Student: The target is the type II toxin-antitoxin system HicA family toxin from Oerskovia turbata.

Target sequence: MVSEQKTKDVVKMLTRAGWYRGRTVGSHSTWKSADGSRSVTVPDGHKEISPGVYRKILKAMNQEEE

Starting minibinder: SPSPSEREVARLLARAIRVLAQERPDRAEIRRIAAELMAIVGDADRVGKLFDRAKPEAGGGRRVSDNANIFIEILMEYQ

Structure prediction before any mutation:
């Protein structure tokens, strides 16, 4: 099940996993894994994260919902 | 009233949104549109902000939101 997620929850999830925010263009920022080897673009300037984008974030973190 | 360059920027943004609405957006076309926008605007962050404002008005839906990263990541290459 993948639905819209609140941006604050996604940011918390990323931060807890050691990811950090990098460059920003408009309402989007690049987030990088702790060692910098992986990255994903997150619309962290929006209040909510769409299901498709959320799935991409989980995939970048090497997580998948069951 | 909008200047000729403002009208061209709006046209290019609407075109980018239409391409991003496709199931498999043509990445080369997005790259070409980004280059044209950068030639006029000159600032990737400003293009990104204009894009964010244009999405709702150009009929962008969930697919555009899902595919926005294609356009944004190309803009980041200019920084």

All structures and binding effects here, however plausible, are computed rather than measured.

What do the binder substitutions D52->N and Q79->L do?

Tutor: This mutant scores below the starting design, which remains the baseline. Position 52 trades its hydrogen bonds to target S27 for one to H46. L79 rests against target R23 and V25 but lacks Q79's backbone hydrogen bond to R23. Either loss could be responsible.

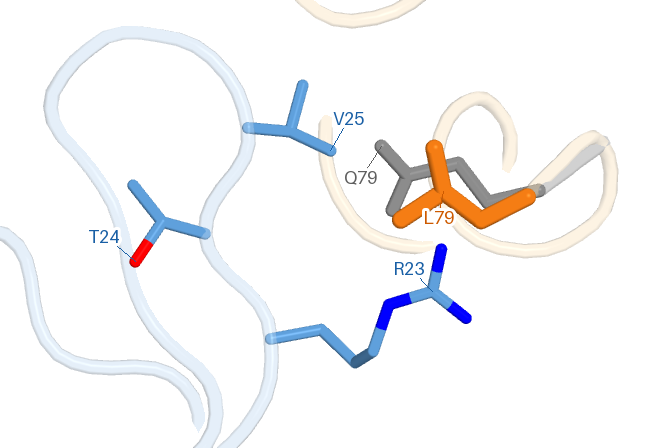
Q79->L beside target R23, T24 and V25, with the old side chain gray, the new one orange and target residues blue. Each close-up shows one of several predicted models, with close polar atoms joined by dashes; only those that persist from model to model count as bonds in the text.

Student: What about A44->N with N69->A?

Tutor: The pair is predicted to be strongly deleterious. A44 only grazes target V25, whereas N69 lies against target T41 and hydrogen-bonds to K56. Alanine's side chain cannot make that bond, but the mutant has no reliable modelled placement to check this explanation against.

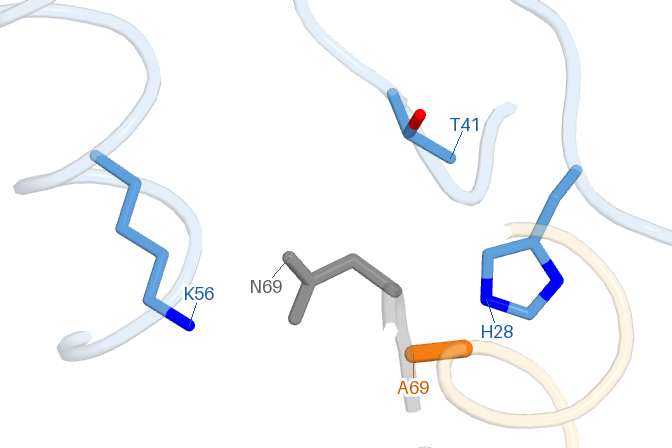
N69->A, overlaid on the earlier design's pose, near target H28, T41 and K56.

Student: And D45->K with E73->M?

Tutor: That is a far poorer predicted binder, and its position on the target is uncertain. In the baseline, D45 hydrogen-bonds to the backbone of target G26, and E73 to target T41. Replacing both carboxylates probably disrupts those bonds.

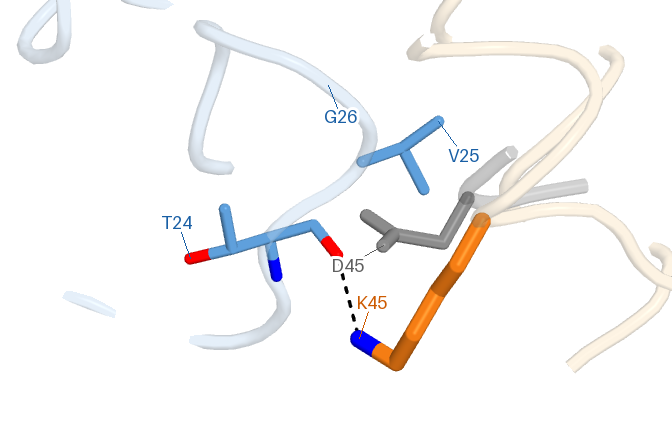
D45->K near target T24, V25 and G26.

Student: How do K55->S and I72->K fare?

Tutor: They are expected to hurt badly, and no convincing complex emerges. K55 only brushes target H46, but I72 nestles against target V25 and H28. Burying a charge there is the likelier problem, though neither substitution is tested alone.

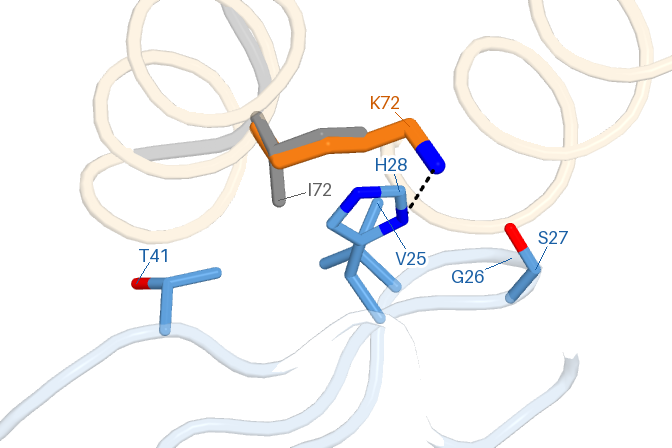
I72->K among target V25, H28 and T41.

Student: What happens with D45->N and N69->D?

Tutor: This mutant scores above the baseline and takes its place. N45 keeps the bond to target G26. D69 stays against target T41 and turns the hydrogen bond with K56 into a salt bridge, while binder I72 gains contact with T41. The charge pairing plausibly helps, but N45 may contribute too.

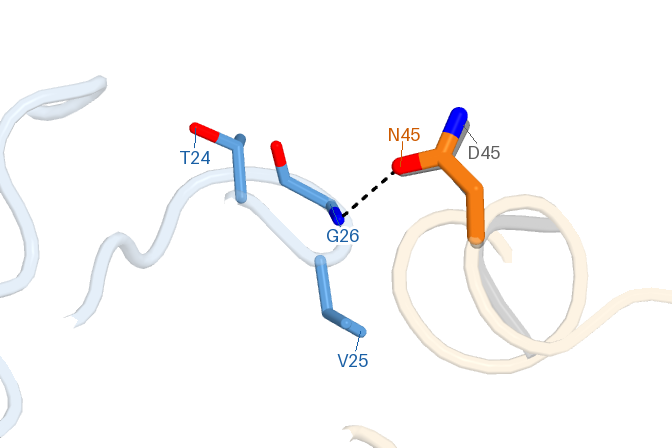
D45->N alongside target T24, V25 and G26.

Student: And D69->T on its own?

Tutor: The mutant is predicted to bind much more weakly. Threonine still touches target T41 and even hydrogen-bonds to it, but the salt bridge to target K56 disappears. This suggests that reaching the lysine, as both asparagine and aspartate do, matters more.

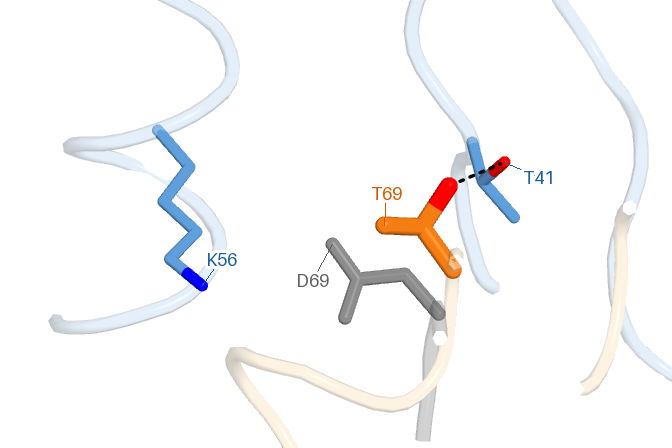
D69->T with target T41 and K56.

Student: What comes of G48->D with D66->I?

Tutor: Together they are predicted to be deleterious. G48 hardly meets target V25 and G26; D48 presses against both and hydrogen-bonds to S27 and H28. However, binder D52 abandons target S27 for H46, and binder I72 loses target V25. I66 keeps contact with target G52 and K56 but lacks D66's hydrogen bond to S50. Binder R62 also approaches the like-charged target R55. These costs apparently outweigh the new contacts.

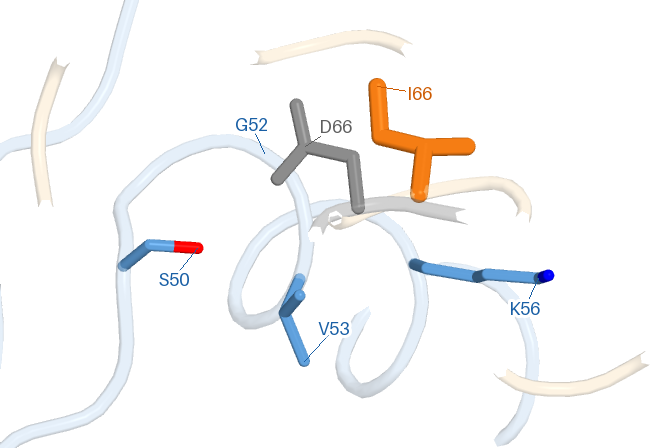
D66->I beside target S50, G52, V53 and K56.

Student: How about I72->L and E73->I?

Tutor: They score far below the baseline, with no dependable binding arrangement. Leucine may fit target V25, H28 and T41 less well than I72 does, and I73 cannot reproduce glutamate's hydrogen bond to T41. The effects cannot be separated.

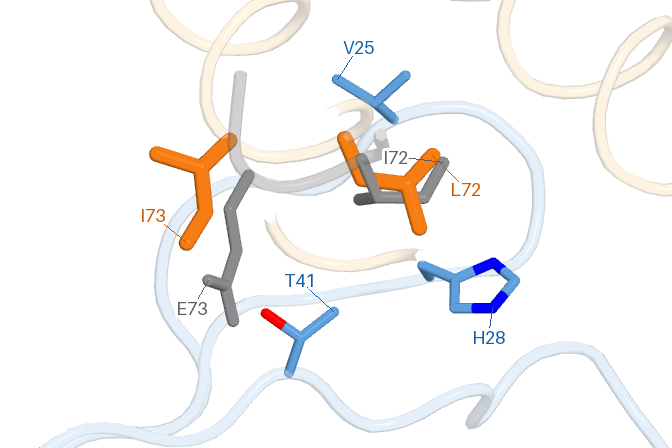
I72->L and E73->I near target V25, H28 and T41.

Student: What do K49->E and M76->K give?

Tutor: A much poorer predicted binder, which cannot be placed with confidence. K49 merely skims target G26. M76 lies across target V25, S29 and T30 while its backbone bonds to R23, and a charged lysine probably suits that snug site poorly.

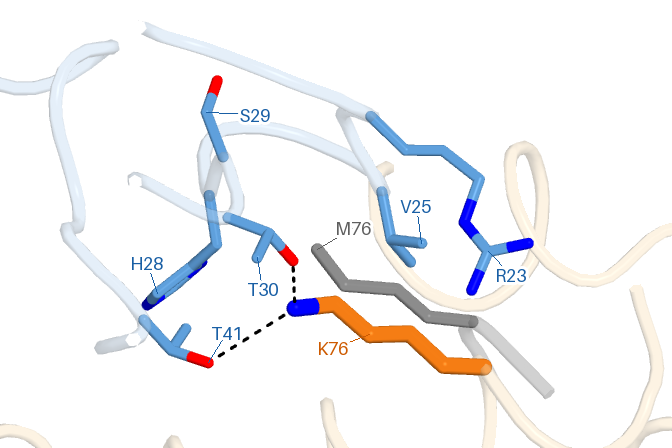
M76->K with target R23, V25, S29 and T30.

Student: And K55->Y with S65->F?

Tutor: This mutant is predicted to bind more tightly and becomes the baseline. S65 scarcely reaches target V53, but F65 spreads over target P43, H46, S50 and V53. Y55 has no persistent contact, where lysine grazed target H28 and H46. The phenylalanine ring covering a partly nonpolar patch is the likely explanation, although it is not isolated.

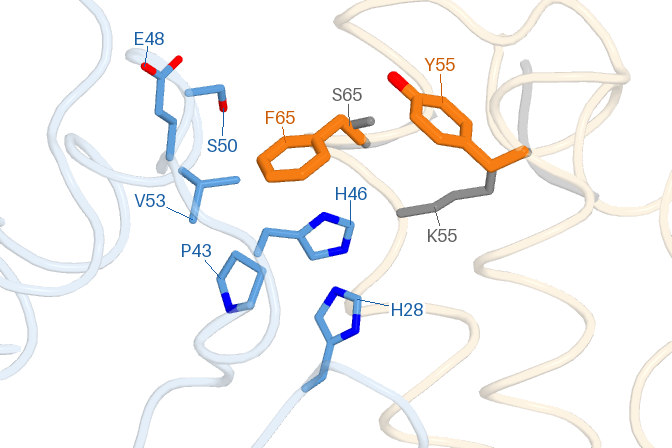
S65->F and K55->Y near target H28, P43, H46, S50 and V53.

Student: What about R62->A with I72->V?

Tutor: They are expected to hurt. A62 gives up arginine's faint contacts with target E4, S50 and P51. The shorter V72 keeps target H28 but loses V25 and T41, and binder F65 slips off target P43, H46 and S50. Looser packing may explain the decline.

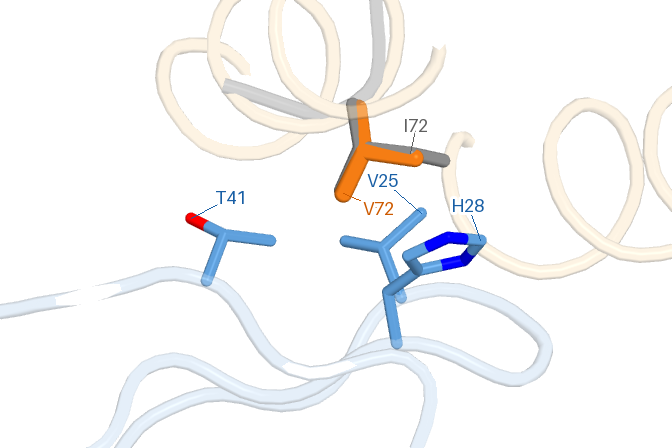
I72->V beside target V25, H28 and T41.

Student: How does M76->P do?

Tutor: It scores far below the baseline and yields no trustworthy complex. Proline lacks methionine's reach across target V25, S29 and T30. It also tends to distort helices, which could disturb the backbone bond to target R23.

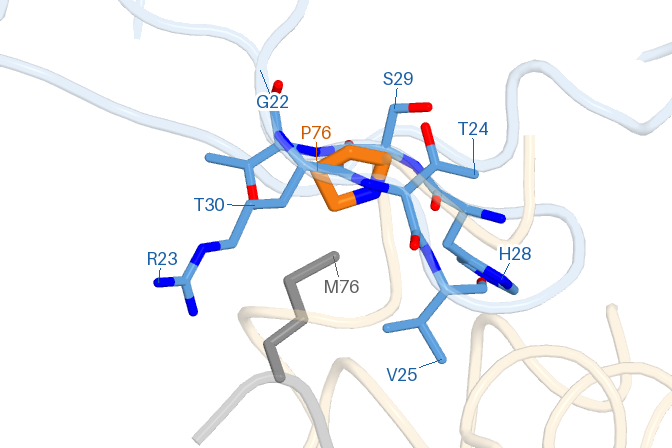
M76->P, overlaid on the earlier design's pose, near target R23, V25, S29 and T30.

Student: And R27->E?

Tutor: It is predicted to be deleterious. This position, in the binder's second helix, has no lasting target contact before or after, so the contacts do not explain the result.

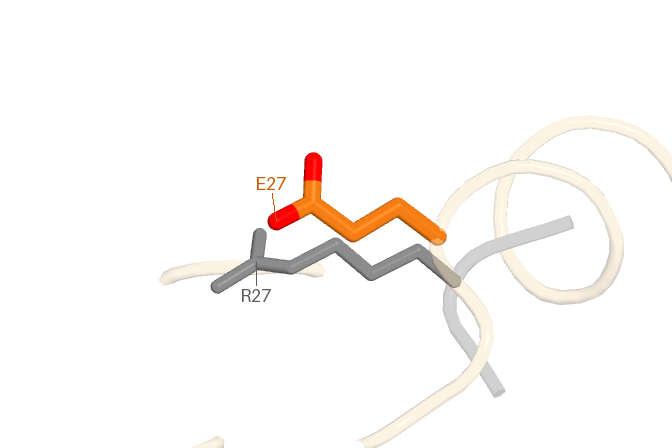
R27->E, with no target residue close enough to draw.

Student: What is the effect of A44->T with N67->Q?

Tutor: The mutant is predicted to bind far more weakly. Positions 44 and 67 still only brush target V25 and K56, respectively. Elsewhere, binder D52 gains contacts with target S27 and H28, while binder F65 loses target P43, H46 and S50. That loss may matter, but its cause is unclear.

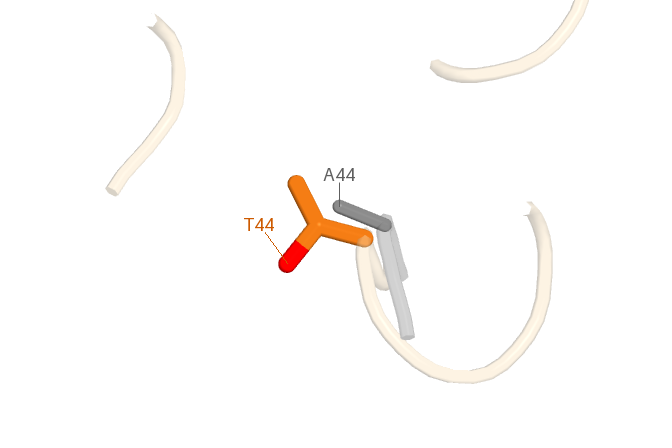
A44->T, with no target residue near enough to show.

Student: How about R62->V and L75->Q?

Tutor: They are expected to hurt greatly. V62 loses arginine's light touch on the target, and polar Q75 hardly reaches target V25, where leucine sat firmly. Binder F65 also loses target P43 and V53. Reduced hydrophobic contact is a reasonable explanation.

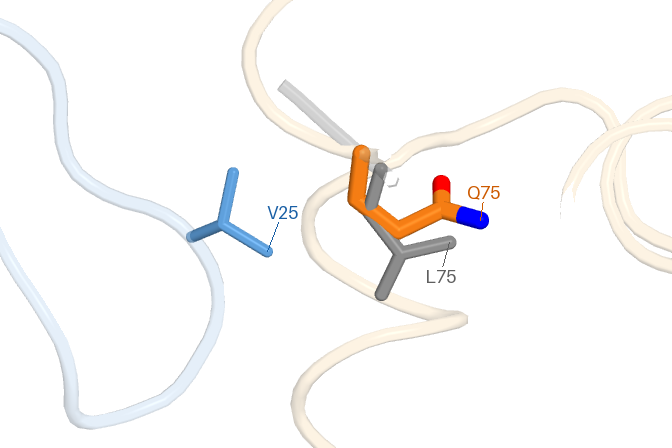
L75->Q next to target V25.

Student: And P56->E?

Tutor: It is predicted to be beneficial and is carried forward. Neither residue holds a target contact, but binder D52 now also leans on target S27, and binder F65 reaches target I49. Removing proline from the third helix may let the binder settle better.

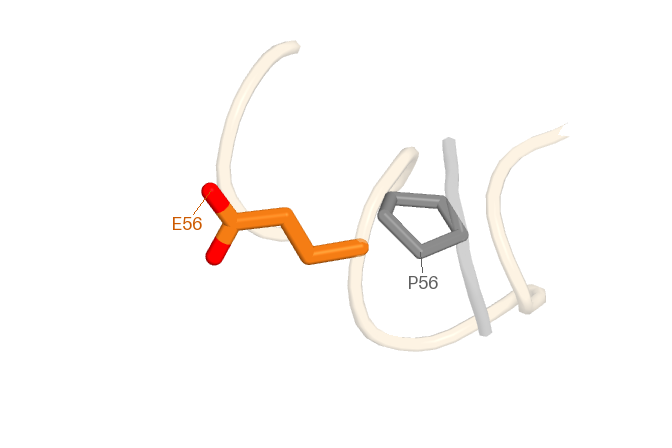
P56->E, with no target residue within drawing distance.

Student: Which design is best overall?

Tutor: The one carrying D45->N, K55->Y, P56->E, S65->F and N69->D. It scores far above the start and has a confidently predicted interface.

Its sequence: SPSPSEREVARLLARAIRVLAQERPDRAEIRRIAAELMAIVGDANRVGKLFDRAYEEAGGGRRVFDNADIFIEILMEYQ

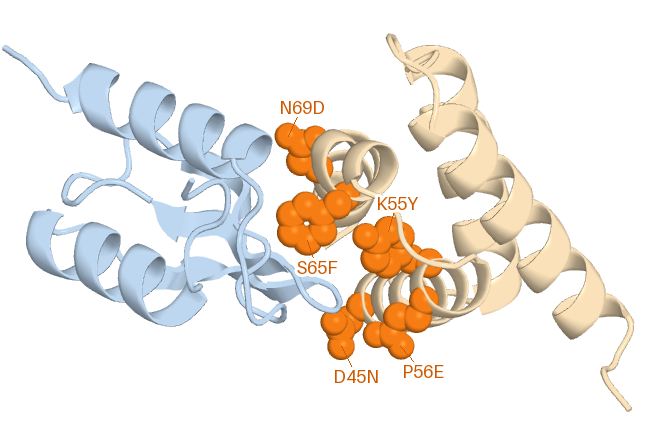
The whole final complex, with the target pale blue, the binder pale orange and side chains that differ from the start as orange spheres.

Student: So what does this target want from a binder?

Tutor: The predictions favor an interface carried mainly by the binder's fourth helix. Its nonpolar anchors are an aromatic ring at 65 over target P43, H46, I49, S50 and V53; isoleucine at 72 against target V25, H28 and T41; leucine at 75 on target V25; and methionine at 76 across target V25, S29 and T30.

Around these, they favor matched polar partners, most clearly an acidic residue at 69 facing target K56. In the final model, binder D66 and E73 hydrogen-bond to target S50 and T41, respectively, and binder R62 pairs with target E4. From the third helix, N45 and D52 hold the target loop at G26 and S27.

The predictions argue against threonine at 69 and proline at 76. Less certainly, since those substitutions come in pairs, they also disfavor charging or shrinking the nonpolar anchors and removing the carboxylates at 52, 66 and 73.